Fitting a nanobody to a PIN domain-containing protein

This site on a PIN domain-containing protein poses a mixed chemical problem. Its helices expose proline, valine and tyrosine side chains close to a cluster of aspartates, so a binder has to cover greasy surface while giving nearby polar groups partners to replace the water they lose.

The target sequence is: MKLPKKIIIDTNVPINANLANTPDKIPDNMVDCVYNCVAAIQHVITEKGLVIDSGGEIFKEYMHKLSLTGQNGLGNAFVKWVHDHQWSIPDSDRVEITKEGDSYKEFPNHDGLINFDISDRKFIAVANAHPEKPPILQSTDCKWWGWKDALKEVGVSVYFLCPEYVKEKYKEKIGL

The starting nanobody is: EVQLVESGGGLVQAGGSLRLSCVASGITSPLGLMAWYRQPPGNERDWVATILRDTTWYADSVKGRFTVSRDNAKNTLYLQMNSLEPEDTATYYCWDNNRRIWGQGTLVTVSS

The predicted pose of the binder on its target:
Amino acid sequence: MKLPKKIIIDTNVPINANLANTPDKIPDNMVDCVYNCVAAIQHVITEKGLVIDSGGEIFKEYMHKLSLTGQNGLGNAFVKWVHDHQWSIPDSDRVEITKEGDSYKEFPNHDGLINFDISDRKFIAVANAHPEKPPILQSTDCKWWGWKDALKEVGVSVYFLCPEYVKEKYKEKIGL
Amino acid sequence: EVQLVESGGGLVQAGGSLRLSCVASGITSPLGLMAWYRQPPGNERDWVATILRDTTWYADSVKGRFTVSRDNAKNTLYLQMNSLEPEDTATYYCWDNNRRIWGQGTLVTVSS
């Protein structure tokens, strides 16, 4: 797996990386997913290329879903690392985004994104506002599979760490 | 039928080292995610270390002291344990995630 230096990390990535600490509980169809999530976390810490918002919206979600102690999981260790190093992130990689209603000013306009989940719009807004358009790493949120073409049309790249998993889950969701 | 057999346990003084082995027999497909667990006397089985491909993970209590590795040609998983402490005393188990099987365990006793 080859990742660029600058990346945005969706919260599900460190959540799934924590499964590495309970290997007997990893479903068979999640083994490659957990590996890719761990590798992505280690990559971003090593390369120091994390891209976040300057207002702390992404970090707040990390803290809400993960343990700031940094213990009992590689995803928790990632959030602790972000806590300890976020002010060392270059200003250009702490991207300003502006809340506007339920969304962000920097969230792109596209007919295919009208129903994009409100809770995830901050990641898209950061990617869209950053001059280099860094990819967003996604793991298990299969709804992003349905939005990937609309996101590509607006210049926002999504890197799926768990492509076989999300394809399967997306098929199940639309067949209901 | 696939079986996991741990070996290399024994009695060691605090500060010492041991190397555990887990040999997988009856393998018809490559080893995937493999892990070491340990069960201290009278306690629950605790996760120790995981290996998948070229990536390894460790419990906080053993990080920096233990190293997991494997030899795919021999279908063998290793646990190198350094700077052993009395609290490392446990029966050590190998876990094969693809097959959802445990080994029989090997006892490690660390005396002060």

Every structure and outcome here is computed, with effects judged by comparing predicted interfaces, and nothing is measured. Numbering runs sequentially along each chain, without an antibody scheme. Each design is built on and compared with the best so far, called the working design.

1. What does histidine do in place of the binder's Asn97, a CDR3 residue that only grazes the target around Ile26 and Asp28? The mutation is expected to help, and it enters the working design. His97 rests against both residues and hydrogen-bonds to the Ile26 backbone, so its polar ring probably bridges a gap that asparagine leaves open.

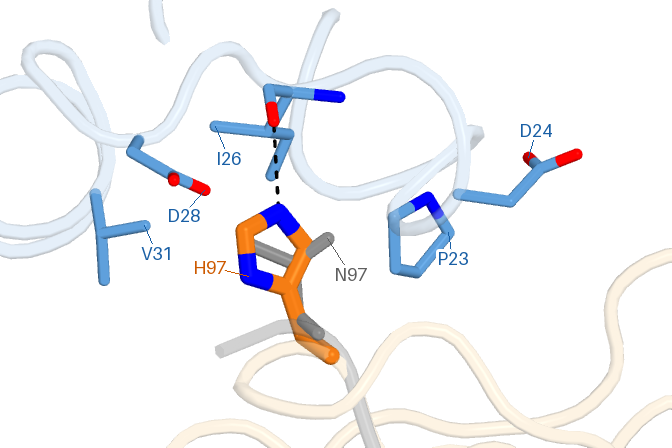
Histidine (orange) in place of Asn97 (gray), with target residues including Ile26 and Asp28 in blue. Each close-up shows one of several predicted models, with close polar atoms joined by dashes; a bond that most other predictions lack is treated as absent in the text.

2. How does proline fare in place of Asp54, which hydrogen-bonds from CDR2 to the target's Tyr35? It is predicted to be harmful. Proline hardly reaches Tyr35, and the binder's Leu52 loses touch with target Val31. The missing hydrogen bond is a likely cause, though proline may also strain the loop.

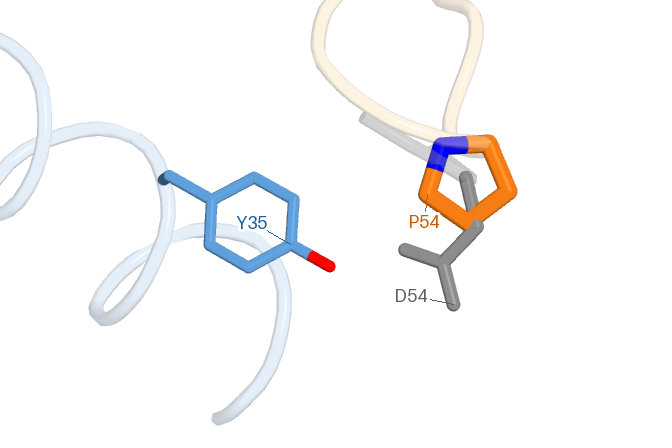
Proline in place of Asp54, beside target Tyr35.

3. What about tyrosine in place of Leu33, a CDR1 residue that brushes the target's Pro23, Ile26 and Val31? This is expected to hurt badly. No reliable arrangement of the complex emerges, so crowding by the larger ring is only a guess.

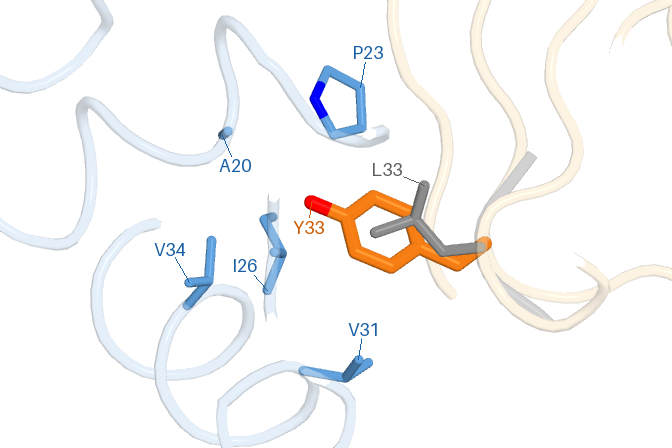
Tyrosine in place of Leu33, with target Pro23, Ile26 and Val31.

4. What happens with methionine in place of Thr50, the CDR2 residue lying against the target's Pro23? The mutation is predicted to be very harmful. The nanobody can no longer be placed with confidence, perhaps because a long side chain has too little room here.

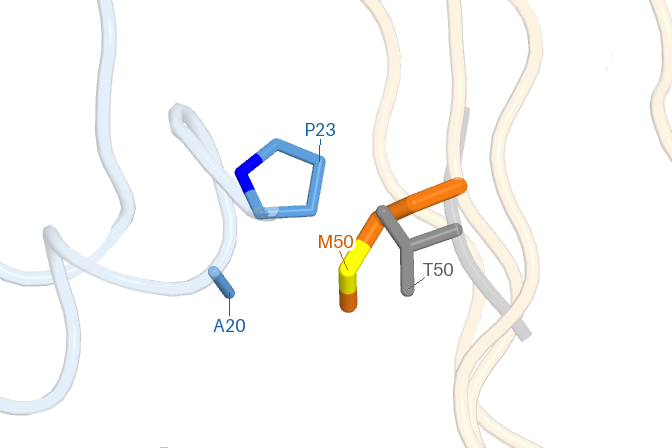
Methionine in place of Thr50, with target Ala20 and Pro23.

5. What follows from glutamate in place of Gly32 together with phenylalanine in place of Trp57? Gly32, in CDR1, has no lasting contact, while Trp57, in CDR2, covers the target's Ala20, Val38 and Leu74. The pair is predicted to be helpful and joins the working design. Glu32 reaches target Val31, and Phe57 keeps Ala20 and Val38 but gives up Leu74. Neighbouring contacts rearrange too, and neither mutation can be credited alone.

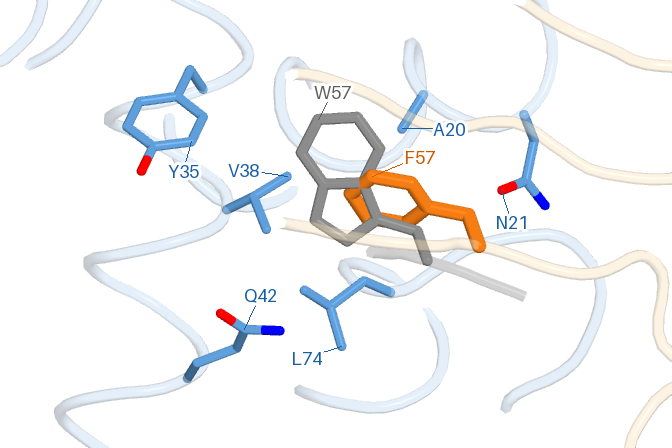
Phenylalanine in place of Trp57, with target Ala20, Val38 and Leu74.

6. How does lysine do in place of Thr55, a CDR2 residue that now only skims the target's Tyr35, Val38 and Gln42? It is expected to help and is carried forward. Lys55 lies along target Tyr35, Val38 and Ala39 and hydrogen-bonds to Gln42. Lysine probably suits this helix because its hydrocarbon stem covers nonpolar surface while its amine reaches a polar partner.

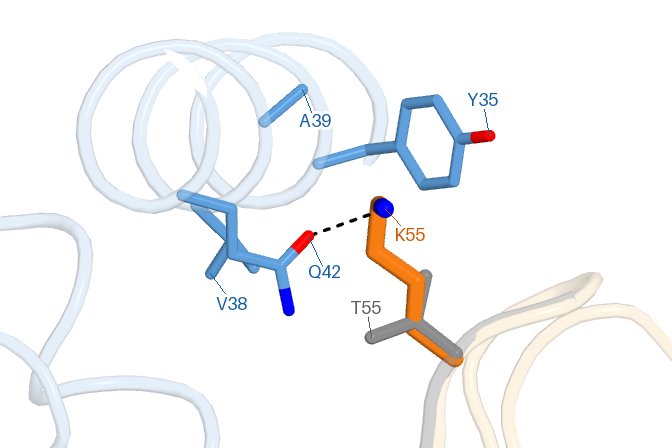
Lysine in place of Thr55, with target Tyr35, Val38, Ala39 and Gln42.

7. What does lysine do in place of Arg53, which forms a salt bridge from CDR2 to the target's Asp32 and leans on Tyr35? The swap is predicted to be harmless, but with no gain the working design keeps arginine. Lysine preserves both interactions, suggesting that either long, positive side chain can serve.

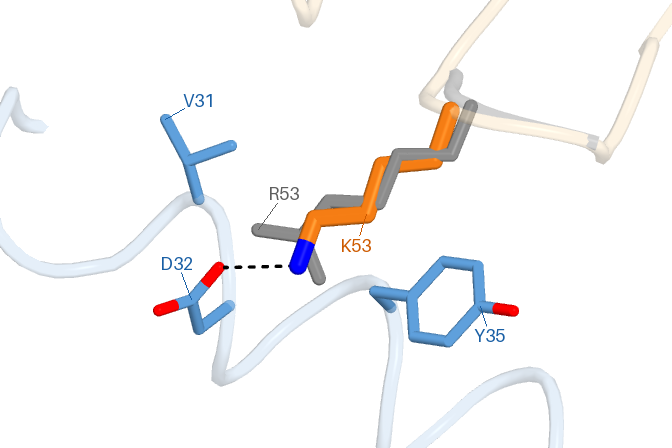
Lysine in place of Arg53, with target Val31, Asp32 and Tyr35.

8. And leucine in place of the same Arg53, the partner of target Asp32 and Tyr35? This one is expected to hurt. Leucine still meets Tyr35, but the salt bridge goes, as does a contact between the binder's Asp60 and target Gln71. Set beside the lysine result, this points to the positive charge as the useful feature.

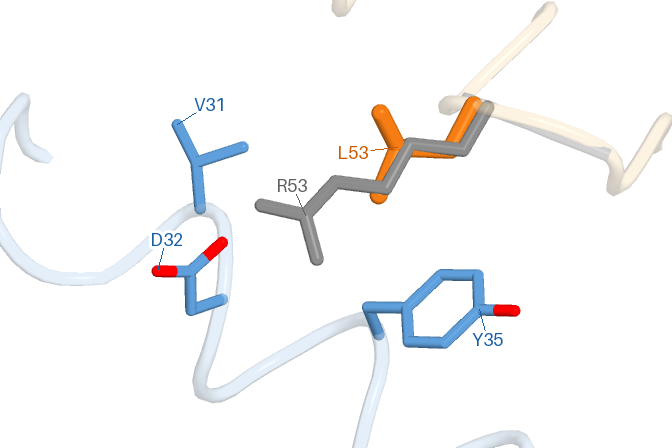
Leucine in place of Arg53, with target Val31, Asp32 and Tyr35.

9. What comes of isoleucine in place of Ala35, which touches target Pro23 from CDR1, plus methionine in place of Leu52, which touches target Tyr35 from CDR2? Together they are predicted to be very harmful. Both positions keep their partners and methionine adds target Val34, but the binder's framework Tyr37 loses its hydrogen bonds and packing with target Asp24. Added bulk may prop the surfaces apart, though either mutation could be responsible.

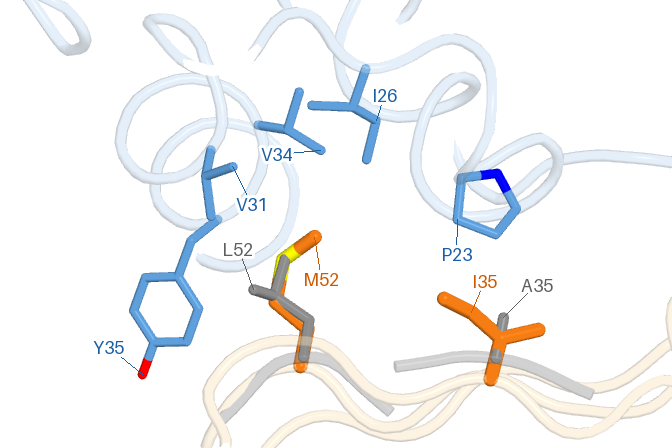
Isoleucine in place of Ala35 and methionine in place of Leu52, with target Pro23, Val34 and Tyr35.

10. How does CDR2 respond to isoleucine in place of Thr50 and asparagine in place of Lys55? Thr50 meets target Pro23 and hydrogen-bonds to the Ala20 backbone, while Lys55 stretches from target Tyr35 to Gln42. The combination is expected to hurt severely. The nanobody shifts, Ile50 lands on Tyr35, and Asn55 finds no stable partner. Isoleucine lacks threonine's hydroxyl and asparagine lacks lysine's reach, so both may contribute.

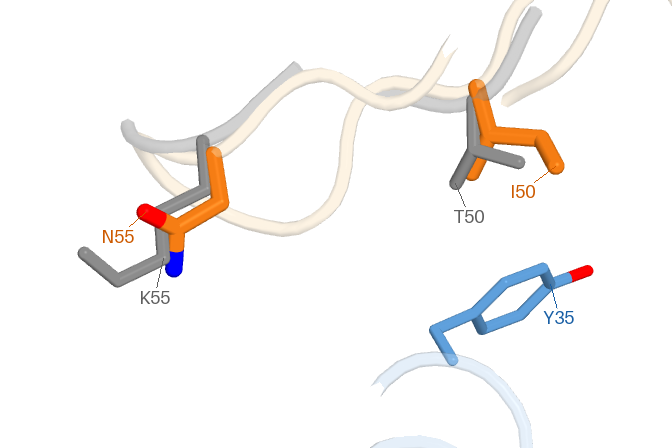
Isoleucine in place of Thr50 and asparagine in place of Lys55, with target Tyr35 and the old binder overlaid on the new pose.

11. What about phenylalanine in place of His97, the CDR3 residue hydrogen-bonded to the target's Ile26 backbone? It is predicted to be highly harmful. The nanobody adopts a different pose, with Phe97 against target Ala20. Phenylalanine's ring cannot make histidine's hydrogen bond, which suggests that this position needs polarity as well as size.

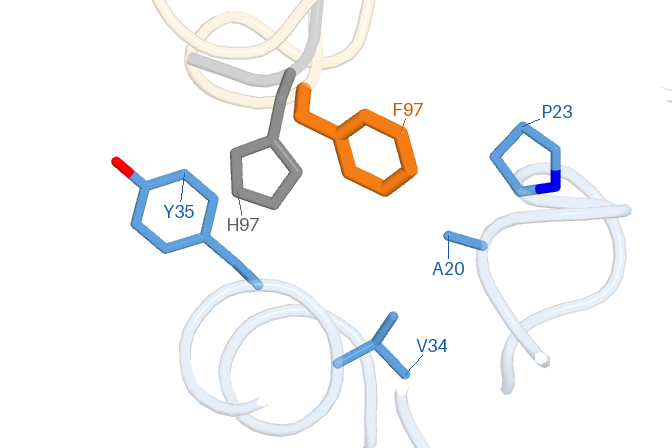
Phenylalanine in place of His97, with target Ala20 and Pro23 and the old binder overlaid on the new pose.

12. How does methionine fare in place of Leu33, which sits lightly against the target's Pro23, Ile26 and Val31? The mutation is expected to hurt. Methionine actually makes fuller contact with Pro23 and Ile26, so the contacts do not explain the result.

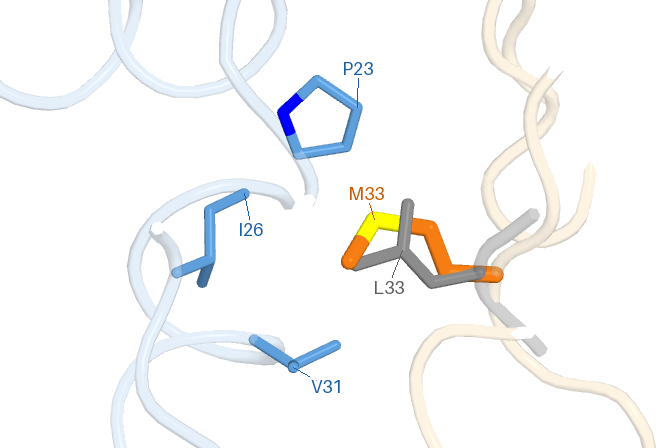
Methionine in place of Leu33, with target Pro23, Ile26 and Val31.

13. What does proline do in place of Leu52, which rests on the target's Tyr35? It is predicted to do serious harm. Pro52 only grazes target Asp32, the nanobody shifts, and its Tyr37 trades hydrogen bonds to target Asp24 for others. Losing leucine's packing while constraining the backbone plausibly unseats CDR2.

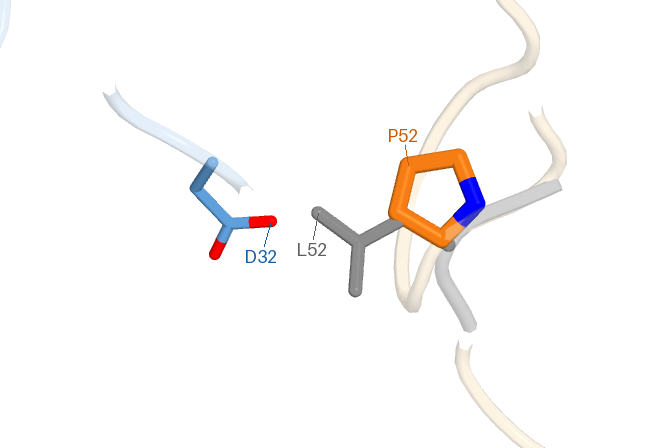
Proline in place of Leu52, with target Asp32 and the old binder overlaid on the new pose.

14. What happens with glutamate in place of Asp54 and proline in place of Arg100? Asp54 touches and hydrogen-bonds to target Tyr35. Arg100, in CDR3, forms a salt bridge with target Asp28 and hydrogen-bonds to the backbone at Asp24 and Ile26. The pair is predicted to be harmless, with no gain, so the working design stands. Glu54 keeps the Tyr35 interactions, while Pro100 makes no lasting contact. New contacts elsewhere, including a hydrogen bond from the binder's His97 to Asp28, may compensate.

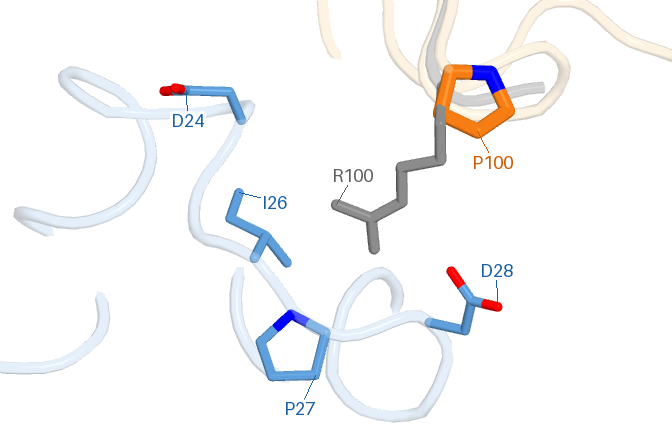
Proline in place of Arg100, with target Asp24, Ile26, Pro27 and Asp28.

15. And alanine in place of Asp54, the partner of target Tyr35, with serine in place of Arg100, the partner of target Asp24, Ile26 and Asp28? This pair is expected to hurt. Neither new residue holds on to the target. Since the previous design tolerates losing Arg100 and proline at 54 is also unfavorable, the lost Tyr35 hydrogen bond is the likelier cause, though this design does not isolate it.

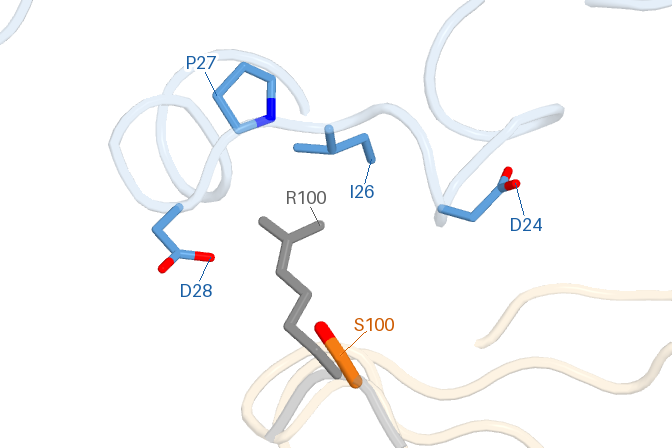
Serine in place of Arg100, with target Asp24, Ile26, Pro27 and Asp28.

The best overall is design 6, whose predicted interface is confident and far better than that of the start. It carries glutamate in place of Gly32, lysine in place of Thr55, phenylalanine in place of Trp57 and histidine in place of Asn97.

Its sequence is: EVQLVESGGGLVQAGGSLRLSCVASGITSPLELMAWYRQPPGNERDWVATILRDKTFYADSVKGRFTVSRDNAKNTLYLQMNSLEPEDTATYYCWDHNRRIWGQGTLVTVSS

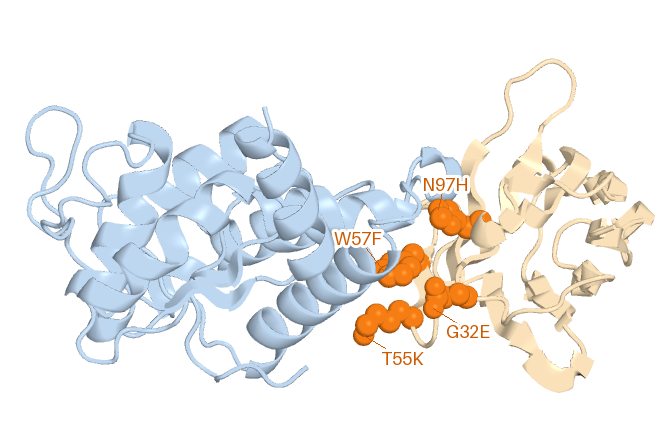
The final complex, with the target pale blue, the binder pale orange and the mutated side chains as orange spheres.

Along the target helix bearing Tyr35, the predictions favor a CDR2 that combines packing with polar contacts: leucine at 52, a positive charge at 53 for target Asp32, a carboxylate at 54 for Tyr35, and lysine at 55 reaching Gln42. The binder's Glu32 and Phe57 are supported only as a pair. At the target's Ile26 loop, they favor a hydrogen-bonding histidine at binder position 97, while Arg100 appears replaceable in at least one combination.

Around the target's Pro23 and Asp24, the predictions favor keeping the binder's small Ala35 and Thr50 and the hydrogen bonds of its Tyr37. Its Trp47 and Trp95 also pack here, though neither is varied. The changes to avoid are longer or bulkier side chains at binder positions 33 and 50, proline at 52 or 54, and purely nonpolar replacements at 53 or 97.